A nanobody against the Tol-Pal system-associated acyl-CoA thioesterase

The most distinctive residue at this site is a phenylalanine near the end of the target chain, around which the starting nanobody gathered side chains from both its loops and its framework. The target was the Tol-Pal system-associated acyl-CoA thioesterase of Gammaproteobacteria. Every structure and every effect on binding that we will look at was computed, and none was measured.

Here is the target: MATDSPFIWTVRVYYEDTDCGGVVYHTAYLRFMERARTEWLRKYGFEQDSLLRDNILFAVHSLEVQYHRPARFNDLLEVSVEIDCKTPASLTFAQKIQHSEFDSLLCSARVKVVCLSADRFRPCKMPASINKEIFGEY

And here is the starting nanobody: QVQLQESGGGLVEAGGSLRLSCLGSGLDVQLLVTGWFRQAPGKEREFVASIILIGNKTNYADSVKGRFTISRDNAKNTVYLQMSSLKPEDTAVYYCAGITSSLQMVWGQGTQVTVSS

Backbone model:
Amino acid sequence: MATDSPFIWTVRVYYEDTDCGGVVYHTAYLRFMERARTEWLRKYGFEQDSLLRDNILFAVHSLEVQYHRPARFNDLLEVSVEIDCKTPASLTFAQKIQHSEFDSLLCSARVKVVCLSADRFRPCKMPASINKEIFGEY
Amino acid sequence: QVQLQESGGGLVEAGGSLRLSCLGSGLDVQLLVTGWFRQAPGKEREFVASIILIGNKTNYADSVKGRFTISRDNAKNTVYLQMSSLKPEDTAVYYCAGITSSLQMVWGQGTQVTVSS
Repeated sequence: MATDSPFIWTVRVYYEDTDCGGVVYHTAYLRFMERARTEWLRKYGFEQDSLLRDNILFAVHSLEVQYHRPARFNDLLEVSVEIDCKTPASLTFAQKIQHSEFDSLLCSARVKVVCLSADRFRPCKMPASINKEIFGEY
Repeated sequence: QVQLQESGGGLVEAGGSLRLSCLGSGLDVQLLVTGWFRQAPGKEREFVASIILIGNKTNYADSVKGRFTISRDNAKNTVYLQMSSLKPEDTAVYYCAGITSSLQMVWGQGTQVTVSS
């Protein structure tokens, strides 16, 4: 129904995200993107801990990242989530991190996650409920 | 950013026991799932055991059920594989693997277990 714009999650940069000069670590951007994906999934009614109890876990398979401009302590960032492509067992996200106050792209990525059986680390099909609620597939 | 290090491998006689340890270090050391896998020479890597953080649910390959026990010590960021009644066919390189709270899969470098007759 609402398909016109990407999901946006807002993140404040804290000291734990930065080096001693107040510049955000490259790995912190990956954590911000993971938070946004978690909240995107929650928006559709899926809690990752509940999925894990049902033996379902999404793990990062591959990641392409471009770092354009640094973020700093106390910046307010907008982290986007869009689905770039989907298979029965995987999702590829396109994500961007932009400064909320300036027209400035800080980081962009393509993130492929694979649906795994948590007990054996084996690729498996996404639950029918996810296909229904997120992708409208009955 | 998370590193896994196995220890406790070595040479042991058939029927003997050995305890493997998988120590997590670095940032984001919490593992949602930790598993043990093994690879014998000329064989594919195979699942041995796993422990899922939520509920401490354990799972075992049929070939080790009743002989191996996986456990976790959260205070030490360590997962153990207690192996007993060891057989020559248990000889392999044993790998610890996990899925981090950042949803990344990480693997250790492996530890050799050799069971002699």

We will number residues sequentially along each chain, without an antibody numbering scheme. That phenylalanine, the target's F121, was surrounded by the binder's V33 in CDR1, F37 in the framework, and A97, I99 and M105 in CDR3. CDR2 lay against the target's helical L52 and R53 and its loop residues A118 and D119, while CDR3 made a backbone hydrogen bond to V60 in a target strand. Each step was made on the best design so far, the baseline, and compared with it.

The first step combined T34H in CDR1 with S101L in CDR3, and was predicted to impair binding. Histidine only grazed the target's F121, as threonine had, while leucine lost the serine's faint contact with the target's E34. Neither larger side chain found anything new to hold, and we cannot say which cost more.

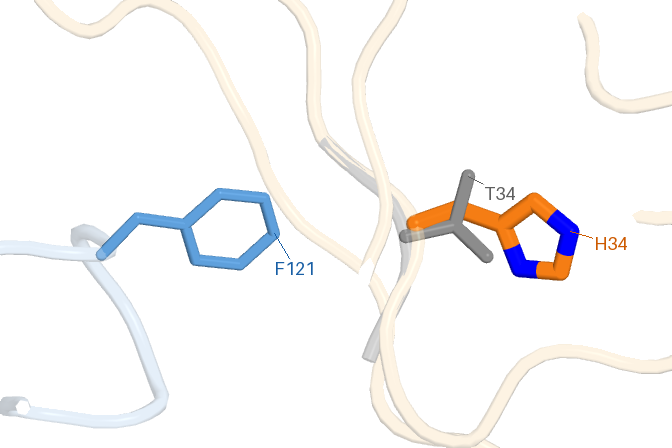
T34H beside the target's F121, with the old side chain gray, the new one orange and target residues blue, as in all the close-ups. Only one of the repeated predictions is pictured each time, with dashes for its possible hydrogen bonds; the text counts only contacts that most of the models share.

S102G, in CDR3, was predicted to be neutral. Serine had brushed the target's E34 and V60, and glycine still brushed V60, so the hydroxyl was probably contributing little. The baseline stayed as it was.

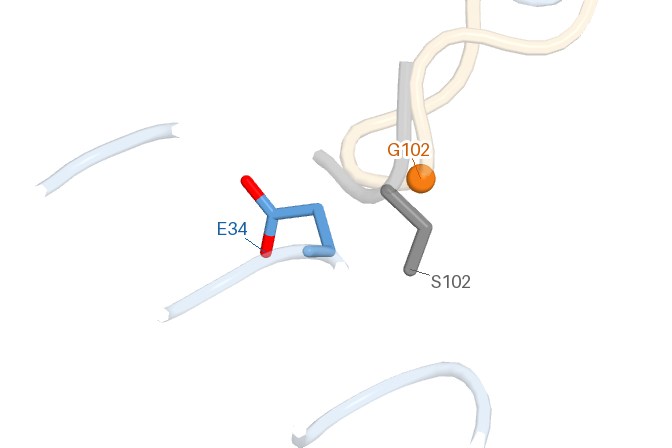
S102G with the target's E34.

Next came N59L in CDR2 with G98L in CDR3, a design expected to be a weaker binder. Leucine 59 kept the asparagine's packing on the target's D119 and added R120, while position 98 remained on the fringe of F121. Leucine is a poor partner for charged groups, and replacing a glycine can strain a backbone, but either explanation is an inference.

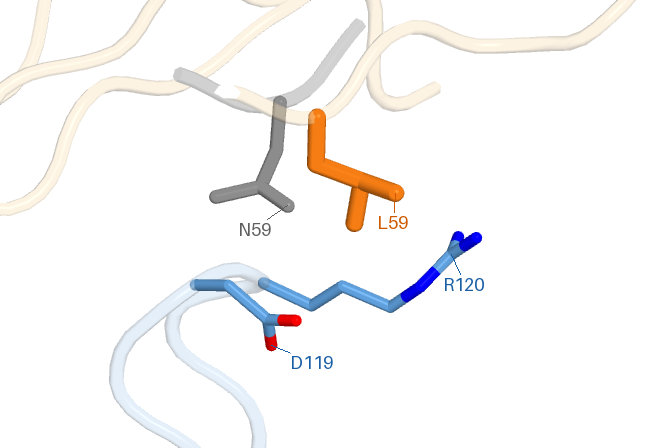
N59L with the target's D119 and R120.

L32F, in CDR1, was expected to reduce affinity sharply. The leucine had lightly touched the target's L52 and L57. With phenylalanine there was no reliable model of the complex, so we have no new contacts to interpret.

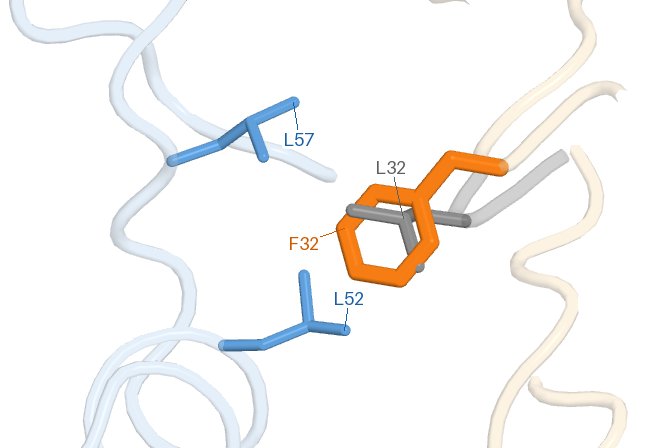
L32F with the target's L52 and L57.

The pairing of L31F in CDR1 with G55L in CDR2 was predicted to be beneficial. Position 31 had no lasting contact before or after. The binder's L55, however, settled against the target's L52 and R53, which glycine had not reached. Leucine suits both another leucine and the aliphatic stem of an arginine, making this the likelier source of the gain, though it was not tested alone. Elsewhere, the binder's L103 picked up the target's E34, its V33 left A118, and its I54 left the target's D49 and L52. Both substitutions entered the baseline.

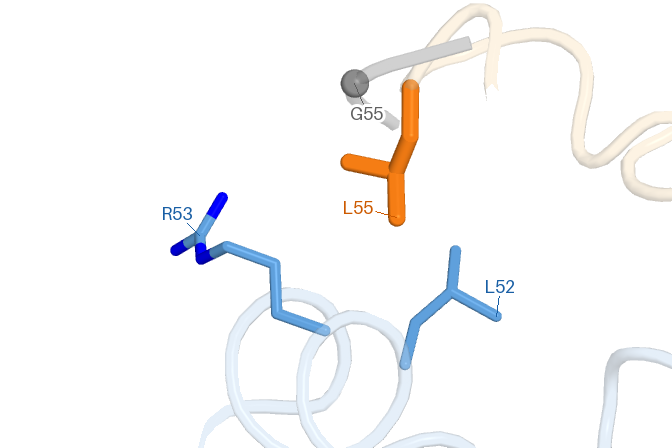
G55L with the target's L52 and R53.

G35F in CDR1, together with I99L in CDR3, was predicted to be strongly deleterious. The new ring packed on the target's F121, which glycine had hardly touched, but the binder's V33, A97 and residue 99 all lost their hold there. Leucine 99 kept the target's L57 and A59. New contacts from the binder's I54 and the backbone of its Y60 did not compensate, and the cluster around F121 may simply have been overcrowded.

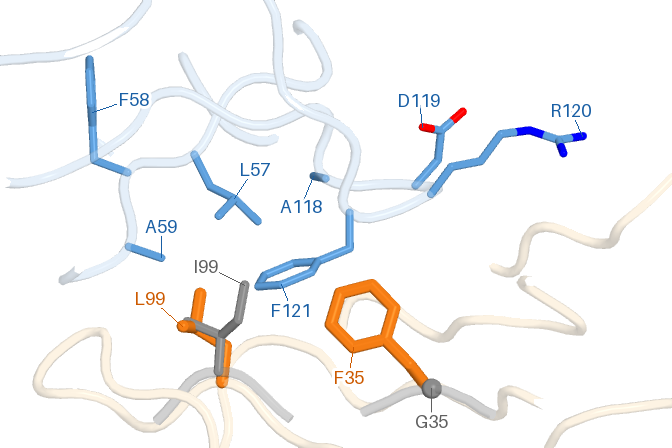
I99L and G35F with target residues including L57, A59 and F121.

With S102M, the nanobody was expected to be a stronger binder. Where serine had skimmed the target's E34 and V60, methionine packed on its helical L30 and R31, although the binder's L103 let go of E34. A long, flexible, nonpolar side chain apparently reached surface that serine and glycine could not. This substitution was carried forward.

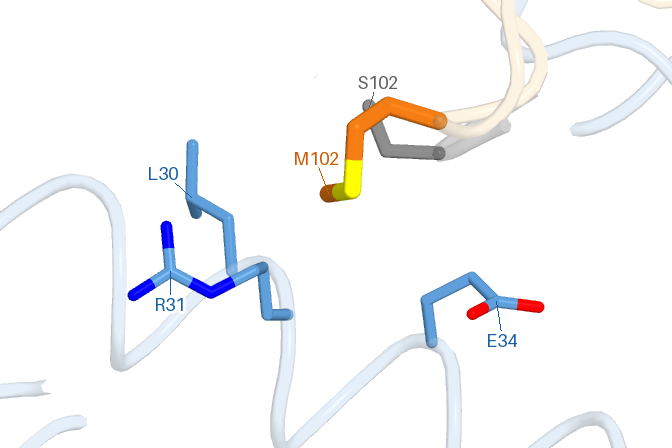
S102M with the target's L30, R31 and E34.

L32R was predicted to impair binding. The leucine's slight contact with the target's L57 disappeared, and arginine found no steady partner, though the binder's L103 gained the target's F58. Considering the phenylalanine as well, leucine may help to shape CDR1, since its sparse contacts explain little.

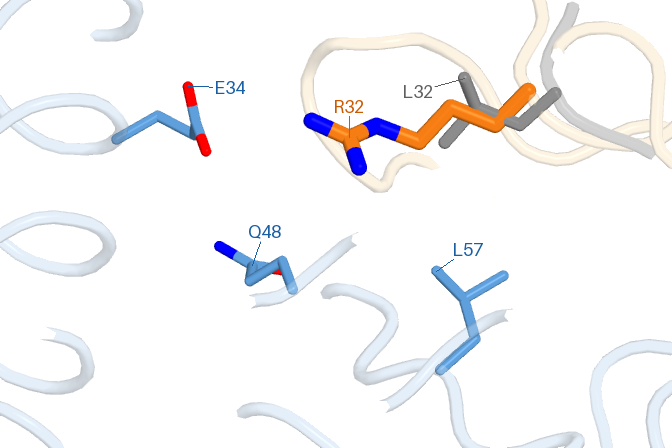
L32R with the target's E34, Q48 and L57.

Combining I52F in CDR2 with M102W was expected to reduce affinity greatly. Phenylalanine kept the isoleucine's contacts with the target's L52 and A118 and added D119. Tryptophan kept the target's R31 but lost L30, and the binder's L103 regained E34. Rigid rings may fit these places poorly, but the pair does not tell us how to divide the loss.

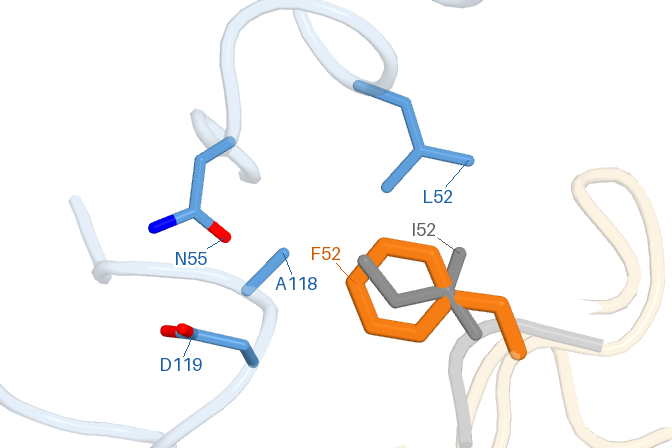
I52F with the target's L52, N55, A118 and D119.

L53I in CDR2 with L103G in CDR3 left predicted binding essentially unchanged, and neither was kept. The binder's residue 53 had no stable contact in either form. Glycine 103 preserved the hydrogen bond to the target's V60, which makes sense for a bond between backbones and suggests that the leucine side chain had added little.

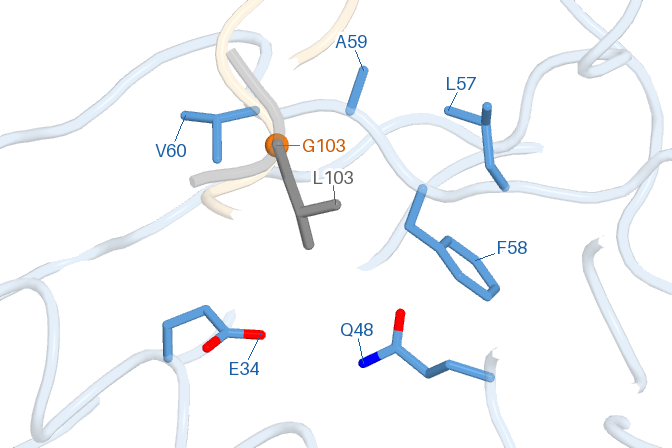
L103G with target residues including F58, A59 and V60.

S50R, in CDR2, was predicted to be severely deleterious. Serine had formed a hydrogen bond to the backbone of the target's D119, and the arginine variant could not be placed with confidence. Arginine may look attractive near an aspartate, but the serine's partner was the main chain, and there was perhaps no room for anything so long.

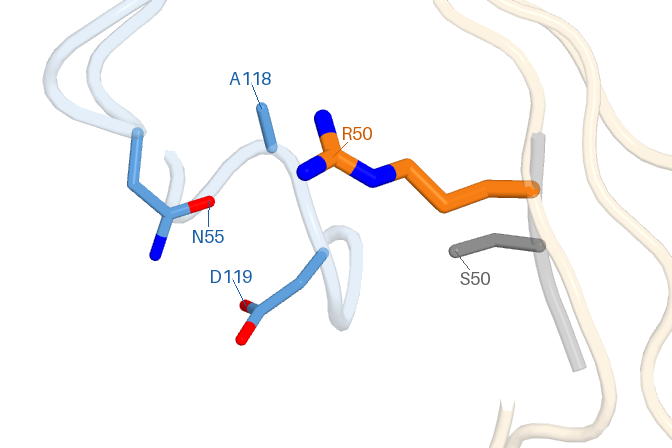
S50R with the target's N55, A118 and D119.

N59A with L103Y was expected to enhance affinity. In the baseline, the binder's N59 hydrogen bonded to the target's D119 and R120. Alanine only brushed D119, and the binder's I52 also lost A118. Tyrosine kept the backbone bond to the target's V60, packed on its E34, Q48 and F58, and hydrogen bonded to Q48. A ring with a polar tip suits such a mixed surface and plausibly drove the gain, although it was not isolated. Both substitutions joined the baseline.

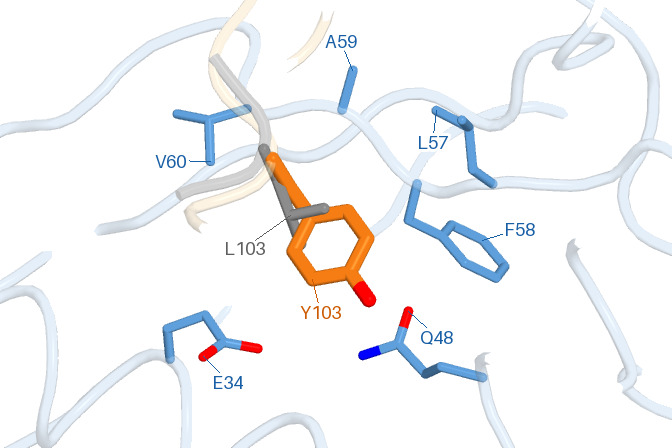
L103Y with target residues including E34, Q48, F58 and V60.

I99F was expected to give a weaker binder. Phenylalanine retained the target's L57 and F121 and added its F58 and A59, while the binder's M105 reached L116. But the binder's L55 lost the target's L52, and Y103 lost F58. The ring seems to have gained its contacts at the expense of other side chains.

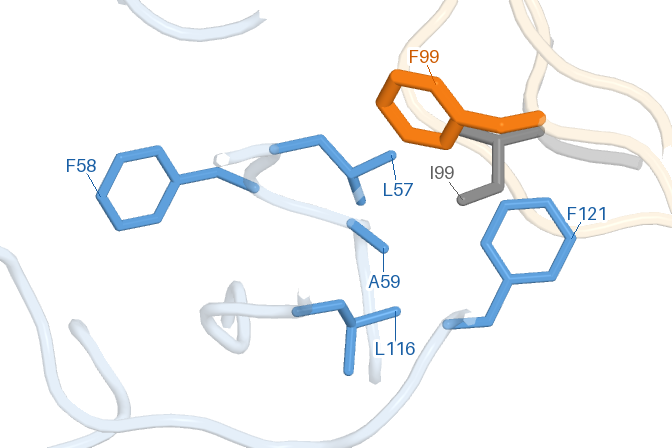
I99F with the target's L57, F58, A59, L116 and F121.

V33S with I52F was predicted to impair binding heavily. Serine still met the target's F121, though with less nonpolar surface than valine offers. Phenylalanine held the target's L52 and added A118, and the binder's Y103 gained L57. These contacts do not explain so large a loss. Both designs containing I52F fared badly, which casts suspicion on it without isolating it.

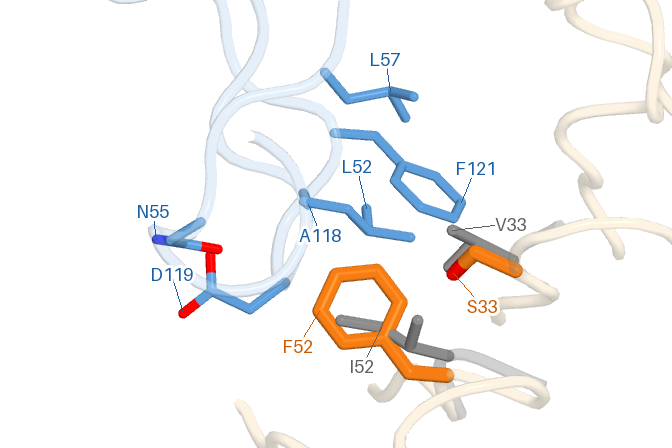
I52F and V33S with target residues including L52, A118 and F121.

V33A with I99W was predicted to be deleterious. Alanine stayed against the target's F121, but tryptophan left it, packing on the target's L52, L57 and A59 and hydrogen bonding to the backbone of F58. The binder's I52 gained A118 and its M105 gained L116, while Y103 again lost F58. As with leucine and phenylalanine, the replacement may have fitted less well than isoleucine.

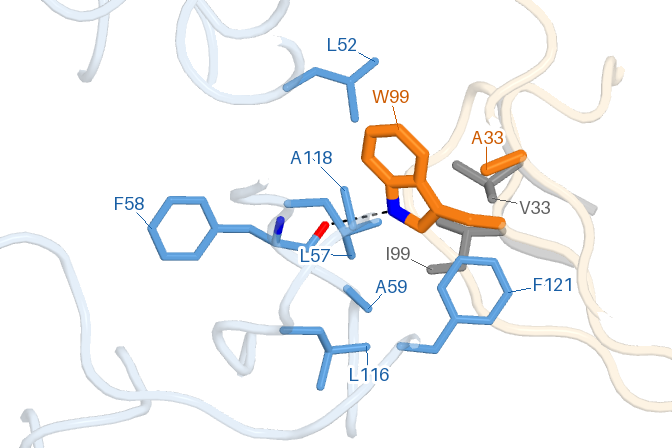
I99W and V33A with target residues including L52, L57, F58, A59 and F121.

The best design therefore carried L31F, G55L, N59A, S102M and L103Y. It had a confidently modelled interface and was expected to be a far stronger binder than the starting nanobody.

Here is its sequence: QVQLQESGGGLVEAGGSLRLSCLGSGLDVQFLVTGWFRQAPGKEREFVASIILILNKTAYADSVKGRFTISRDNAKNTVYLQMSSLKPEDTAVYYCAGITSMYQMVWGQGTQVTVSS

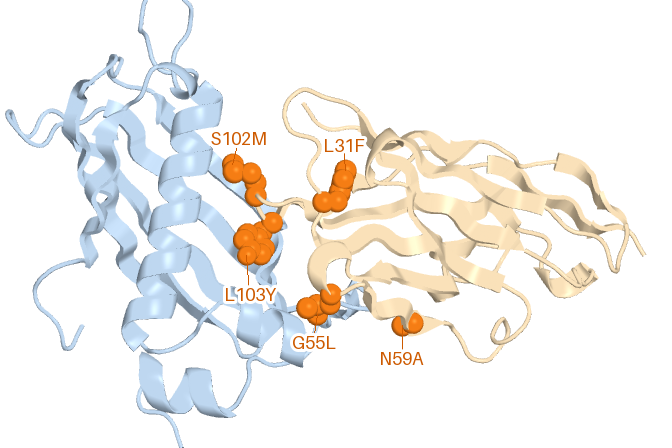
The final complex, with the target pale blue, the binder pale orange and side chains that differ from the start as orange spheres.

So what does this target want from a binder? The predictions favor a nonpolar cradle for its F121, made from the binder's V33, F37, A97, I99 and M105, with F47 against the target's R120. They favor a small hydrogen-bonding residue at binder position 50 for the D119 backbone, and aliphatic side chains at 52 and 55 for the target's helix at L52 and R53. In CDR3, they favor a flexible methionine at 102 for the target's L30 and R31, and a tyrosine at 103 that reaches its Q48 and F58 while keeping the backbone bond to V60.

They argue against arginine at binder position 50, phenylalanine or arginine at 32, and phenylalanine at 99. Less certainly, because these came in pairs, they disfavor rings at 35, 52 and 102, other replacements for I99, and a smaller residue at 33. The predicted gains came with side chains reaching new surface at the rim of the site, whereas added bulk around F121 went with predicted losses.